# Shaping a minibinder against molybdopterin synthase

The target was the catalytic subunit of molybdopterin synthase from Bacteroidota, an enzyme that helps build the molybdenum cofactor. Its binding site spanned strands bearing two tryptophans, along with neighboring helices and loops rich in charged side chains.

Target sequence: MGKHILVPGPINSSLIAEYLDRLSVNKSAGAHSVFLGQIRNDKIDDRTVEAIEYSAYDDMVEKEAARIKEIIKTAFSDVQDVVIIHSTGIVRSGELSLFVMVTAGHRDHATRACRQTLEMIKESYPVWKKELFDDDSHQWK

Starting binder, 78 residues: QDEDEEEEEAEEESKEAQARRLWKQFKRFFDQYNDNVEAARRSKNGGGVPKPDEEMTEEEFEEMKEQFEEQIEEILSQ

Structure prediction before any mutation:
């Protein structure tokens, strides 16, 4: 669903829990692989990253998410669902900006498909990143 | 001798594939720009080498983003 691909602000644990609570409905699934992208408190030179502000070209992200999901389901015959949720706006260090969950019949494809999904997101998601530092400076990435 | 597999002329590419390729080109250019800024910062911190004035301003970023969006719209409207 397009609206659930991007969320303003950090991805809350309650949202993740909603997805986990529904897993038992699918009794043909044998494995789920989850990746959580978290903002690190990196120190760059004498500055510390306190947040990242994400800007997305929403229509392109929605199309890219659909393309990735289709490729993954075609490449892995027992993958049944691919969830991709990315933050927009400000996400502070320690908070989550990316939630990926791949559901498959068996663990091998669940984990491999999850990894491939992540690599495709990194390569092609049209998302701009603005690192916000503790001295009120910033850097586009 | 050589296997001439598929030095085909480029097939007509979907508008979505063209847009994705354009994004990847902008991303690569932008990553290189950031690498150059980081290299200039290290030179400044390490020895007083004169630095290019290369930090992207907010205005420059917004202009680049608008140019990207205009090119995307041109592709998708064809």
């Amino acid at each position: 669903m397009g609206k659930h691909i991007l969320v303003p602000g950090p991805i809350n644990s309650s949202l993740i829990a909603e997805y986990l609570d529904r897993l038992s409905v699918n009794k043909s699934a044998g494995a789920h692989s989850v990746f959580l992208g978290q903002i690190r408190n990196d120190k760059i030179d004498d500055r510390t990253v306190e947040a990242i502000e994400y800007s997305a070209y929403d229509d392109m992200v929605e199309k890219e998410a659909a393309r990735i999901k289709e490729i993954i389901k075609t490449a892995f015959s027992d993958v049944q669902d691919v969830v991709i949720i990315h933050s927009t706006g400000i996400v502070r260090s320690g908070e989550l900006s990316l939630f990926v969950m791949v559901t498959a019949g068996h663990r091998d494809h669940a984990t491999r498909a999850c990894r491939q999904t992540l690599e495709m997101i990194k390569e092609s998601y049209p998302v701009w990143k603005k690192e916000l530092f503790d001295d009120d400076s910033h850097q586009w990435k | 001798q050589d296997e001439d597999e598929e030095e085909e002329e480029a097939e007509e590419e979907s508008k979505e594939a063209q847009a994705r390729r354009l994004w990847k080109q902008f991303k690569r250019f932008f990553d290189q720009y950031n690498d150059n800024v980081e290299a200039a910062r290290r030179s400044k911190n390490g020895g007083g080498v004169p630095k290019p004035d290369e930090e992207m301003t907010e205005e420059e970023f917004e202009e680049m983003k608008e140019q990207f969006e205009e090119q995307i719209e041109e592709i998708l409207s064809q």

Every structure and binding outcome here came from computational prediction, and none was measured in an assay.

The starting binder used its second and third helices. Its W23 lay along target residues S124 to W128, while its F30 and F61 covered target W128 and W140. Each mutant was built on the current lead, the best design up to that point, and its edits were kept only if it did better.

## The tryptophan pair and the charged loop

After F30Q, R41K and F61E, the modelled interface was plausibly less stable. Both binder phenylalanines had rested against the target tryptophans, and binder R41 had hydrogen-bonded to target Q139. The mutant could not be placed reliably. Polar replacements probably suited that aromatic surface poorly, though no single edit could be blamed.

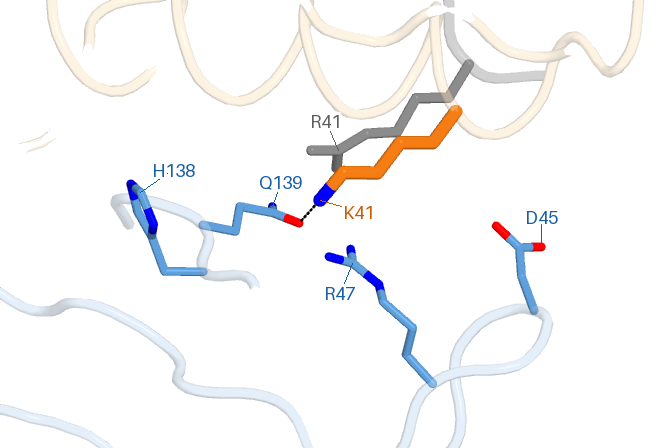
R41K near target D45, R47, H138 and Q139, with the old side chain gray, the new one orange and target residues blue. The close-ups each come from a single predicted structure, whose polar contacts are dashed; only those that persist from model to model count as bonds in the text.

For E38M, the computation gave weaker binding. Binder E38 had sat near target D45, so removing a negative charge might have eased repulsion. Instead, the binder's position became uncertain, which the contacts did not explain.

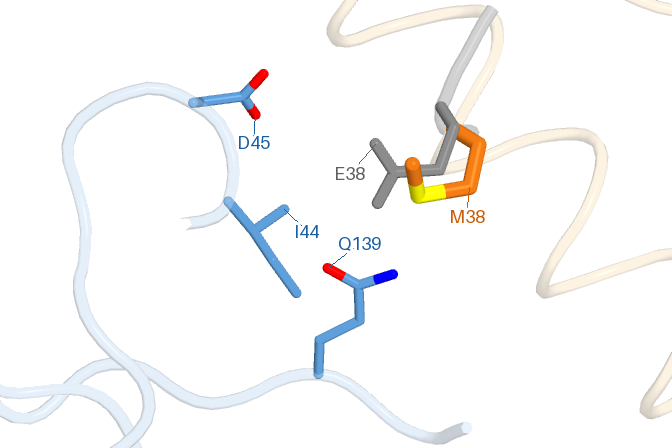
E38M beside target I44, D45 and Q139.

Introducing V37Q brought no real shift in predicted binding. Neither side chain at this helix 2 position touched the target consistently. Contacts appeared elsewhere, including binder A19 with target M60, but the starting design remained the current lead.

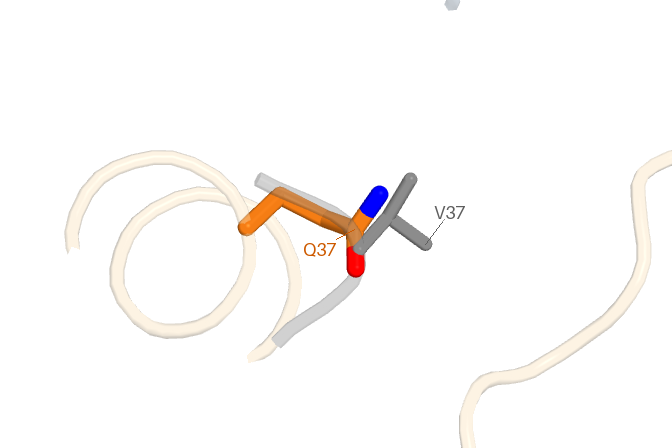
V37Q, with no target residue near enough to draw.

## Helices 2 and 3 around target W128

The takeaway for W23R, N34D and R41F was that predicted binding deteriorated sharply. Binder W23 had supplied a broad ring and a hydrogen bond to the backbone of target Y125. Binder N34 had bonded to the backbone of target W140, and binder R41 to target Q139. No dependable binding arrangement survived. Losing the ring was a plausible cause, but it was not tested alone.

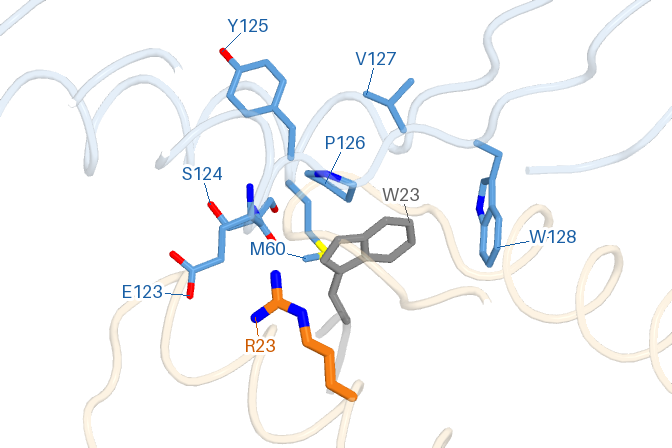
W23R, laid onto the earlier design's pose, among target M60 and E123 through W128.

K65W left the predicted interface plausibly less stable. Binder K65, on helix 3, had lain against target W128, and the mutant had no clear placement. A flexible, positively charged lysine can lie comfortably along an aromatic ring, whereas a second tryptophan may have been too bulky.

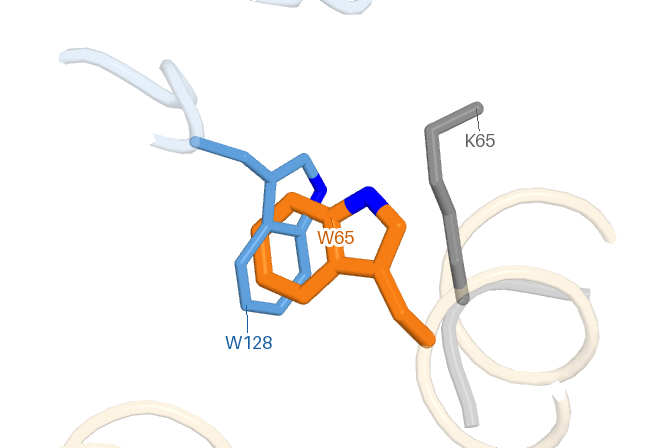
K65W, superimposed on the earlier design's pose, next to target W128.

Computed binding for F68L was essentially unaltered, and the edit was not kept. On helix 3, the phenylalanine had touched target M60. The leucine met target W128 instead, while binder F30 lost touch with that ring. A smaller hydrophobic side chain seemed tolerable here.

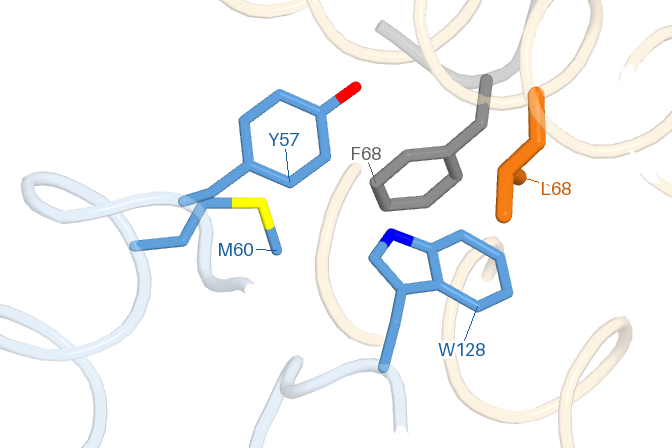
F68L with target Y57, M60 and W128.

Introducing T57V produced a large improvement in predicted binding, and this mutant became the current lead. The contacts did not explain it: neither residue steadily touched the target, and binder F61 even lost its contact with target W128. Swapping a hydroxyl for a methyl group may have changed how helix 3 sat within the binder.

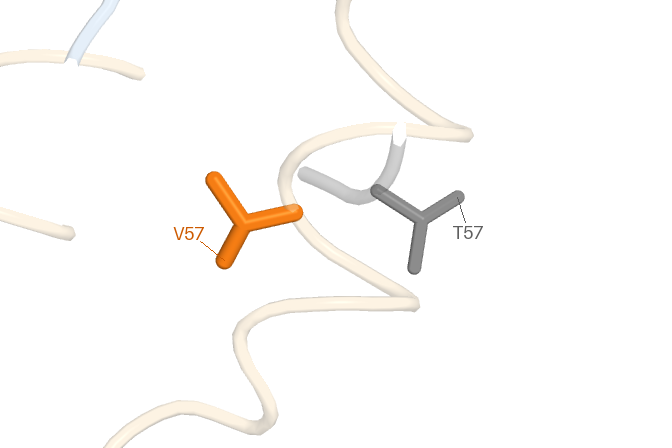
T57V, with the old binder laid onto the new pose and no target residue close enough to show.

## From target Y57 across to W140

For V37Q, E69K and E73K together, the verdict was a steep fall in predicted binding. On helix 3, K69 still leaned on target Y57 but lacked the hydrogen bond E69 had made, and K73 only grazed that tyrosine. Binder Q37 made no lasting contact. Elsewhere, binder K65 parted from target W140 and binder F68 from target M60, so the cost may have been spread along the helix.

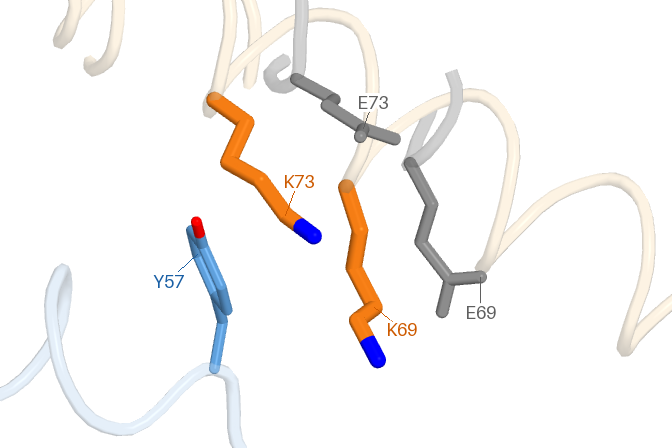
E69K and E73K beside target Y57.

With F30L, the modelled interface was plausibly less stable. Binder F30 had bridged target W128 and W140, whereas leucine reached W140 and K141. Binder W23, N34 and E58 also lost hydrogen bonds to the target. New contacts from binder F26, Y33 and E62 apparently did not compensate, suggesting that the flat ring helped seat helix 2.

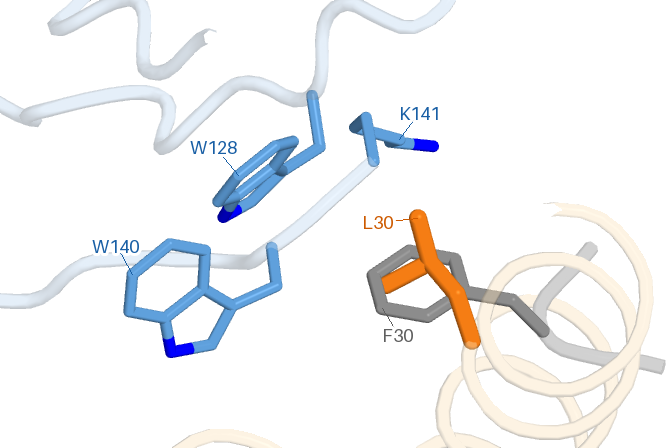
F30L against target W128, W140 and K141.

V37Q alone, now on the T57V background, was computed to bind more weakly. The position still had no stable target contact. Binder F61 regained target W128 while binder K65 lost target W140, leaving no clear explanation. An edit that was neutral in one design had become costly in a close relative.

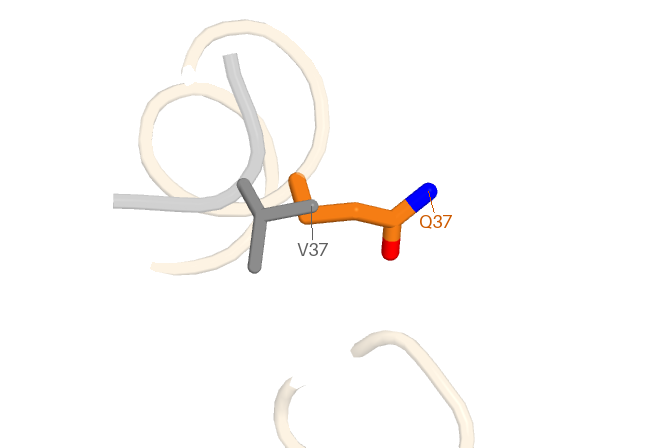
V37Q, with no target residue within drawing distance.

Introducing E73K alone led to a decline in predicted binding. The glutamate had made no steady contact, and the lysine merely brushed target Y57. Meanwhile, that tyrosine lost its packing with binder F68 and its hydrogen bond with binder E69, so the effect may have been indirect.

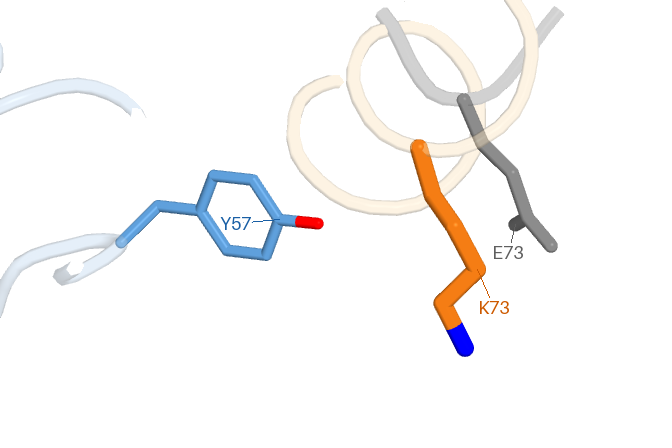
E73K near target Y57.

The upshot of E8Q, F30Q and N34I was much poorer predicted binding, with no trustworthy placement. Binder E8, on helix 1, had not engaged the target, but binder F30 had covered both target tryptophans and binder N34 had bonded to the backbone of W140. Given the F30L result, losing the phenylalanine was a reasonable suspect.

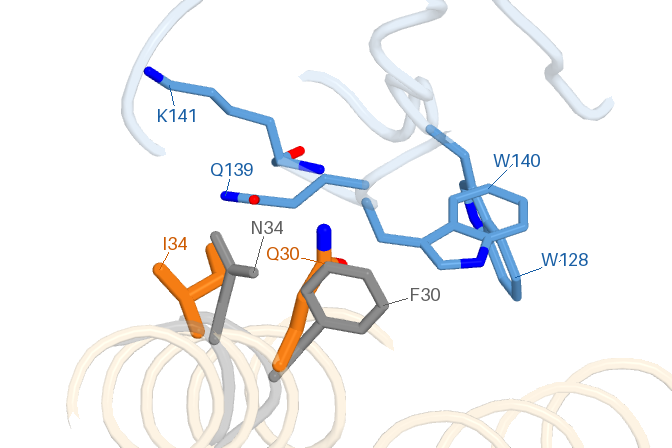
F30Q and N34I with target W128, Q139, W140 and K141.

After F30M, V37Q and Q67E, the predicted interface was plausibly far less stable, and its geometry was unresolved. Of these binder positions, only F30 had consistently touched the target. Methionine is hydrophobic but lacks a ring, which may have mattered, although V37Q had already carried a cost by itself.

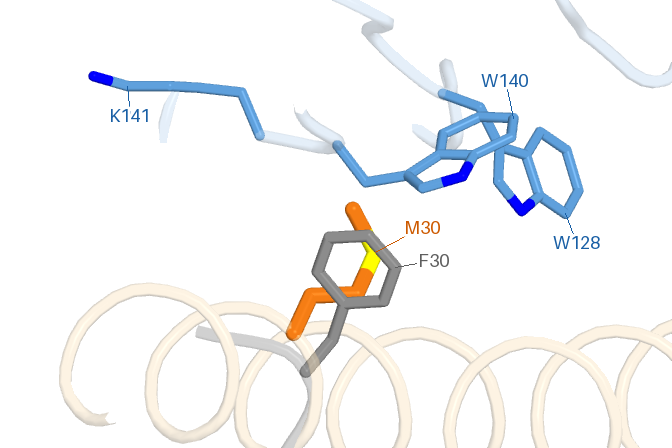
F30M facing target W128, W140 and K141.

## Helix 3 along the target's strands

The computation for R42H, K65E and L76I gave much weaker binding. Binder R42 had formed a salt bridge with target D45, binder K65 had lain against both target tryptophans, and binder L76 had skimmed target M60. The mutant found no convincing position. Losing the salt bridge and putting a carboxylate beside the rings could both have contributed.

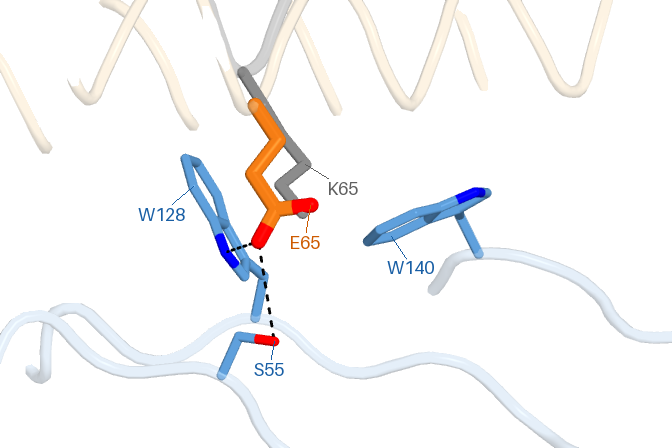
K65E near target S55, W128 and W140.

Introducing E58D, F61M and E69K improved predicted binding, and all three joined T57V in the current lead. Binder D58 preserved the hydrogen bonds to target H138 and W140, and binder M61 stayed against W140. Binder K69 touched target Y57 without the former hydrogen bond.

Nearby, binder E54 gained contact with target S137 and a hydrogen bond to the backbone of H138, while target W140 lost its packing with binder F30 and its hydrogen bond with binder N34. The shorter aspartate may have drawn helix 3 toward this strand, but the credit belonged to the group.

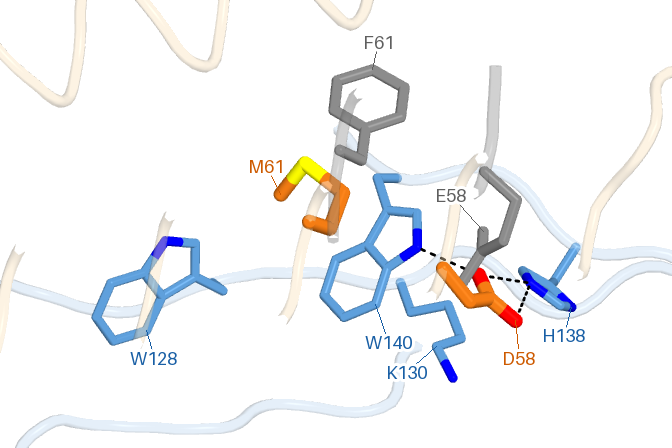
E58D and F61M among target W128, K130, H138 and W140.

The takeaway for E73K on this new background was that predicted binding deteriorated. Glutamate and lysine alike only grazed target Y57, and binder F26 and F30 actually gained contacts with the target tryptophans. The contacts offered no explanation.

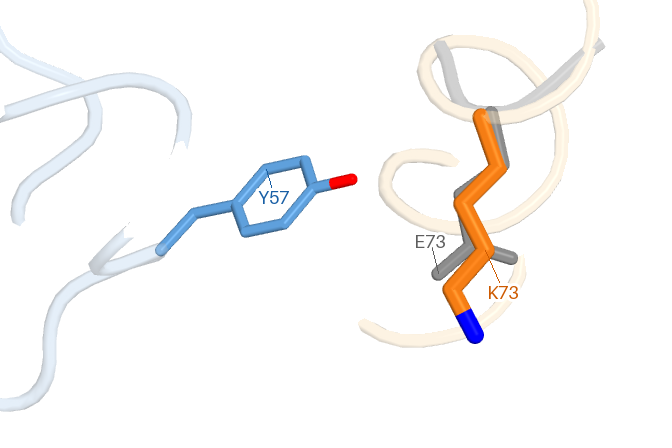
E73K alongside target Y57.

Following K65R, the modelled interface was plausibly much less stable. Arginine retained the lysine's hydrogen bond to target S55 and its contact with target W128. It also reached target W140, which binder N34 stopped touching. Its larger head group may have disturbed the fit, though such modest changes hardly accounted for so large a drop.

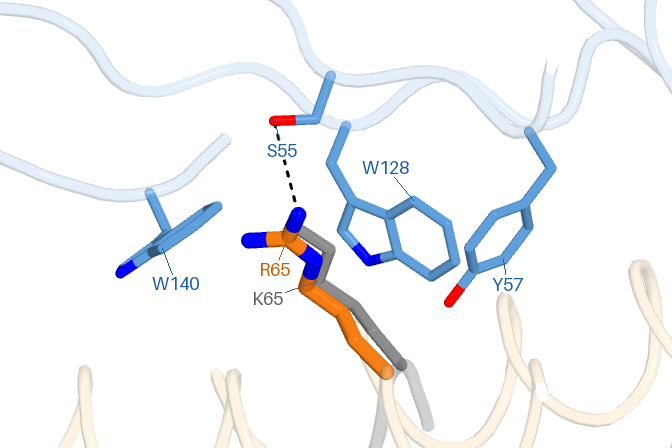
K65R with target S55, Y57, W128 and W140.

For F68Y, computed binding was about the same, so phenylalanine stayed. Either ring nestled against target Y57, P126 and W128, and the added hydroxyl apparently found nothing useful to do.

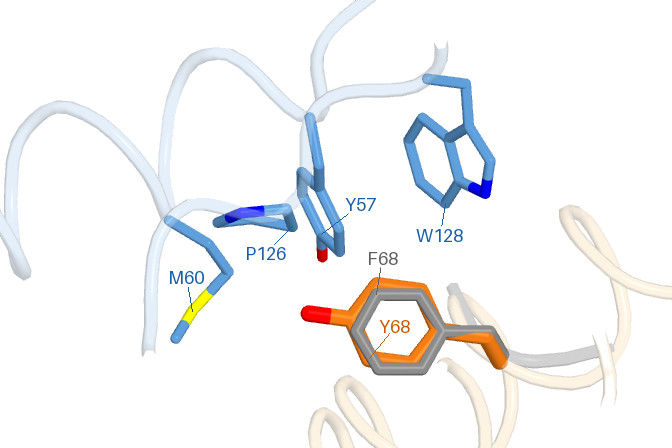
F68Y amid target Y57, M60, P126 and W128.

## Helix 2 beside target W140

Introducing N34I alone gave an improvement in predicted binding, and the edit was kept. In the current lead, binder N34 had touched target W140 without its original hydrogen bond. Isoleucine held that contact and added target K141. With no bond left to sacrifice, a hydrophobic side chain probably better suited the tryptophan ring and the lysine's carbon chain.

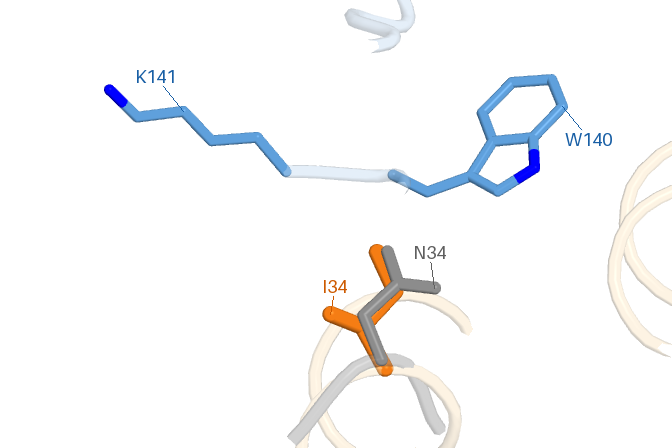
N34I against target W140 and K141.

## The whole interface

That mutant was the best design overall. It carried N34I, T57V, E58D, F61M and E69K, had a confidently modelled interface, and was predicted to bind far better than the start.

Final sequence: QDEDEEEEEAEEESKEAQARRLWKQFKRFFDQYIDNVEAARRSKNGGGVPKPDEEMVDEEMEEMKEQFKEQIEEILSQ

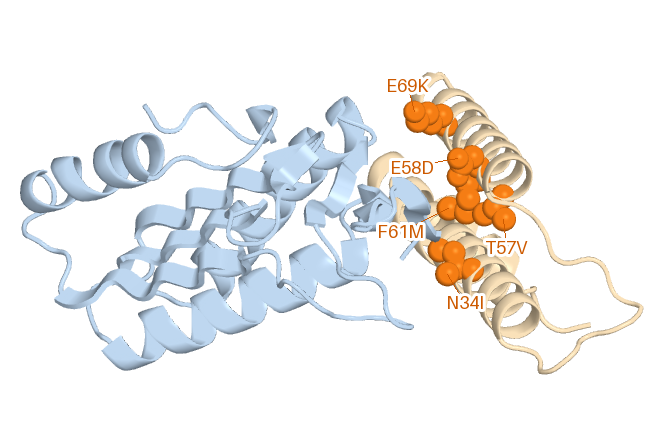
The final complex, with the target pale blue, the binder pale orange and side chains that differ from the start as orange spheres.

The predictions favored hydrophobic cover for the target's aromatic surface. On binder helix 2, that meant tryptophan at 23 along target S124, Y125, P126 and W128, phenylalanine at 30 on W128, and isoleucine at 34 on W140 and K141. On helix 3, binder M61 met target W140 and binder I72 met target Y57 and M60, while position 68 accepted phenylalanine, tyrosine or leucine. Valine was strongly favored over threonine at binder position 57, despite making no steady contact.

Around that core, the favored design had lysine at 65 against target S55 and W128, and an acidic residue at 58 bonding to target H138 and W140. Binder R20, K24 and R42 formed salt bridges with target E64, E123 and D45 respectively, though none was tested alone.

The predictions argued against bulkier residues at binder position 65, leucine at 30, methionine at 38, lysine at 73 and, once T57V was present, glutamine at 37. Every combination that removed the ring of binder W23 or F30 also fared worse.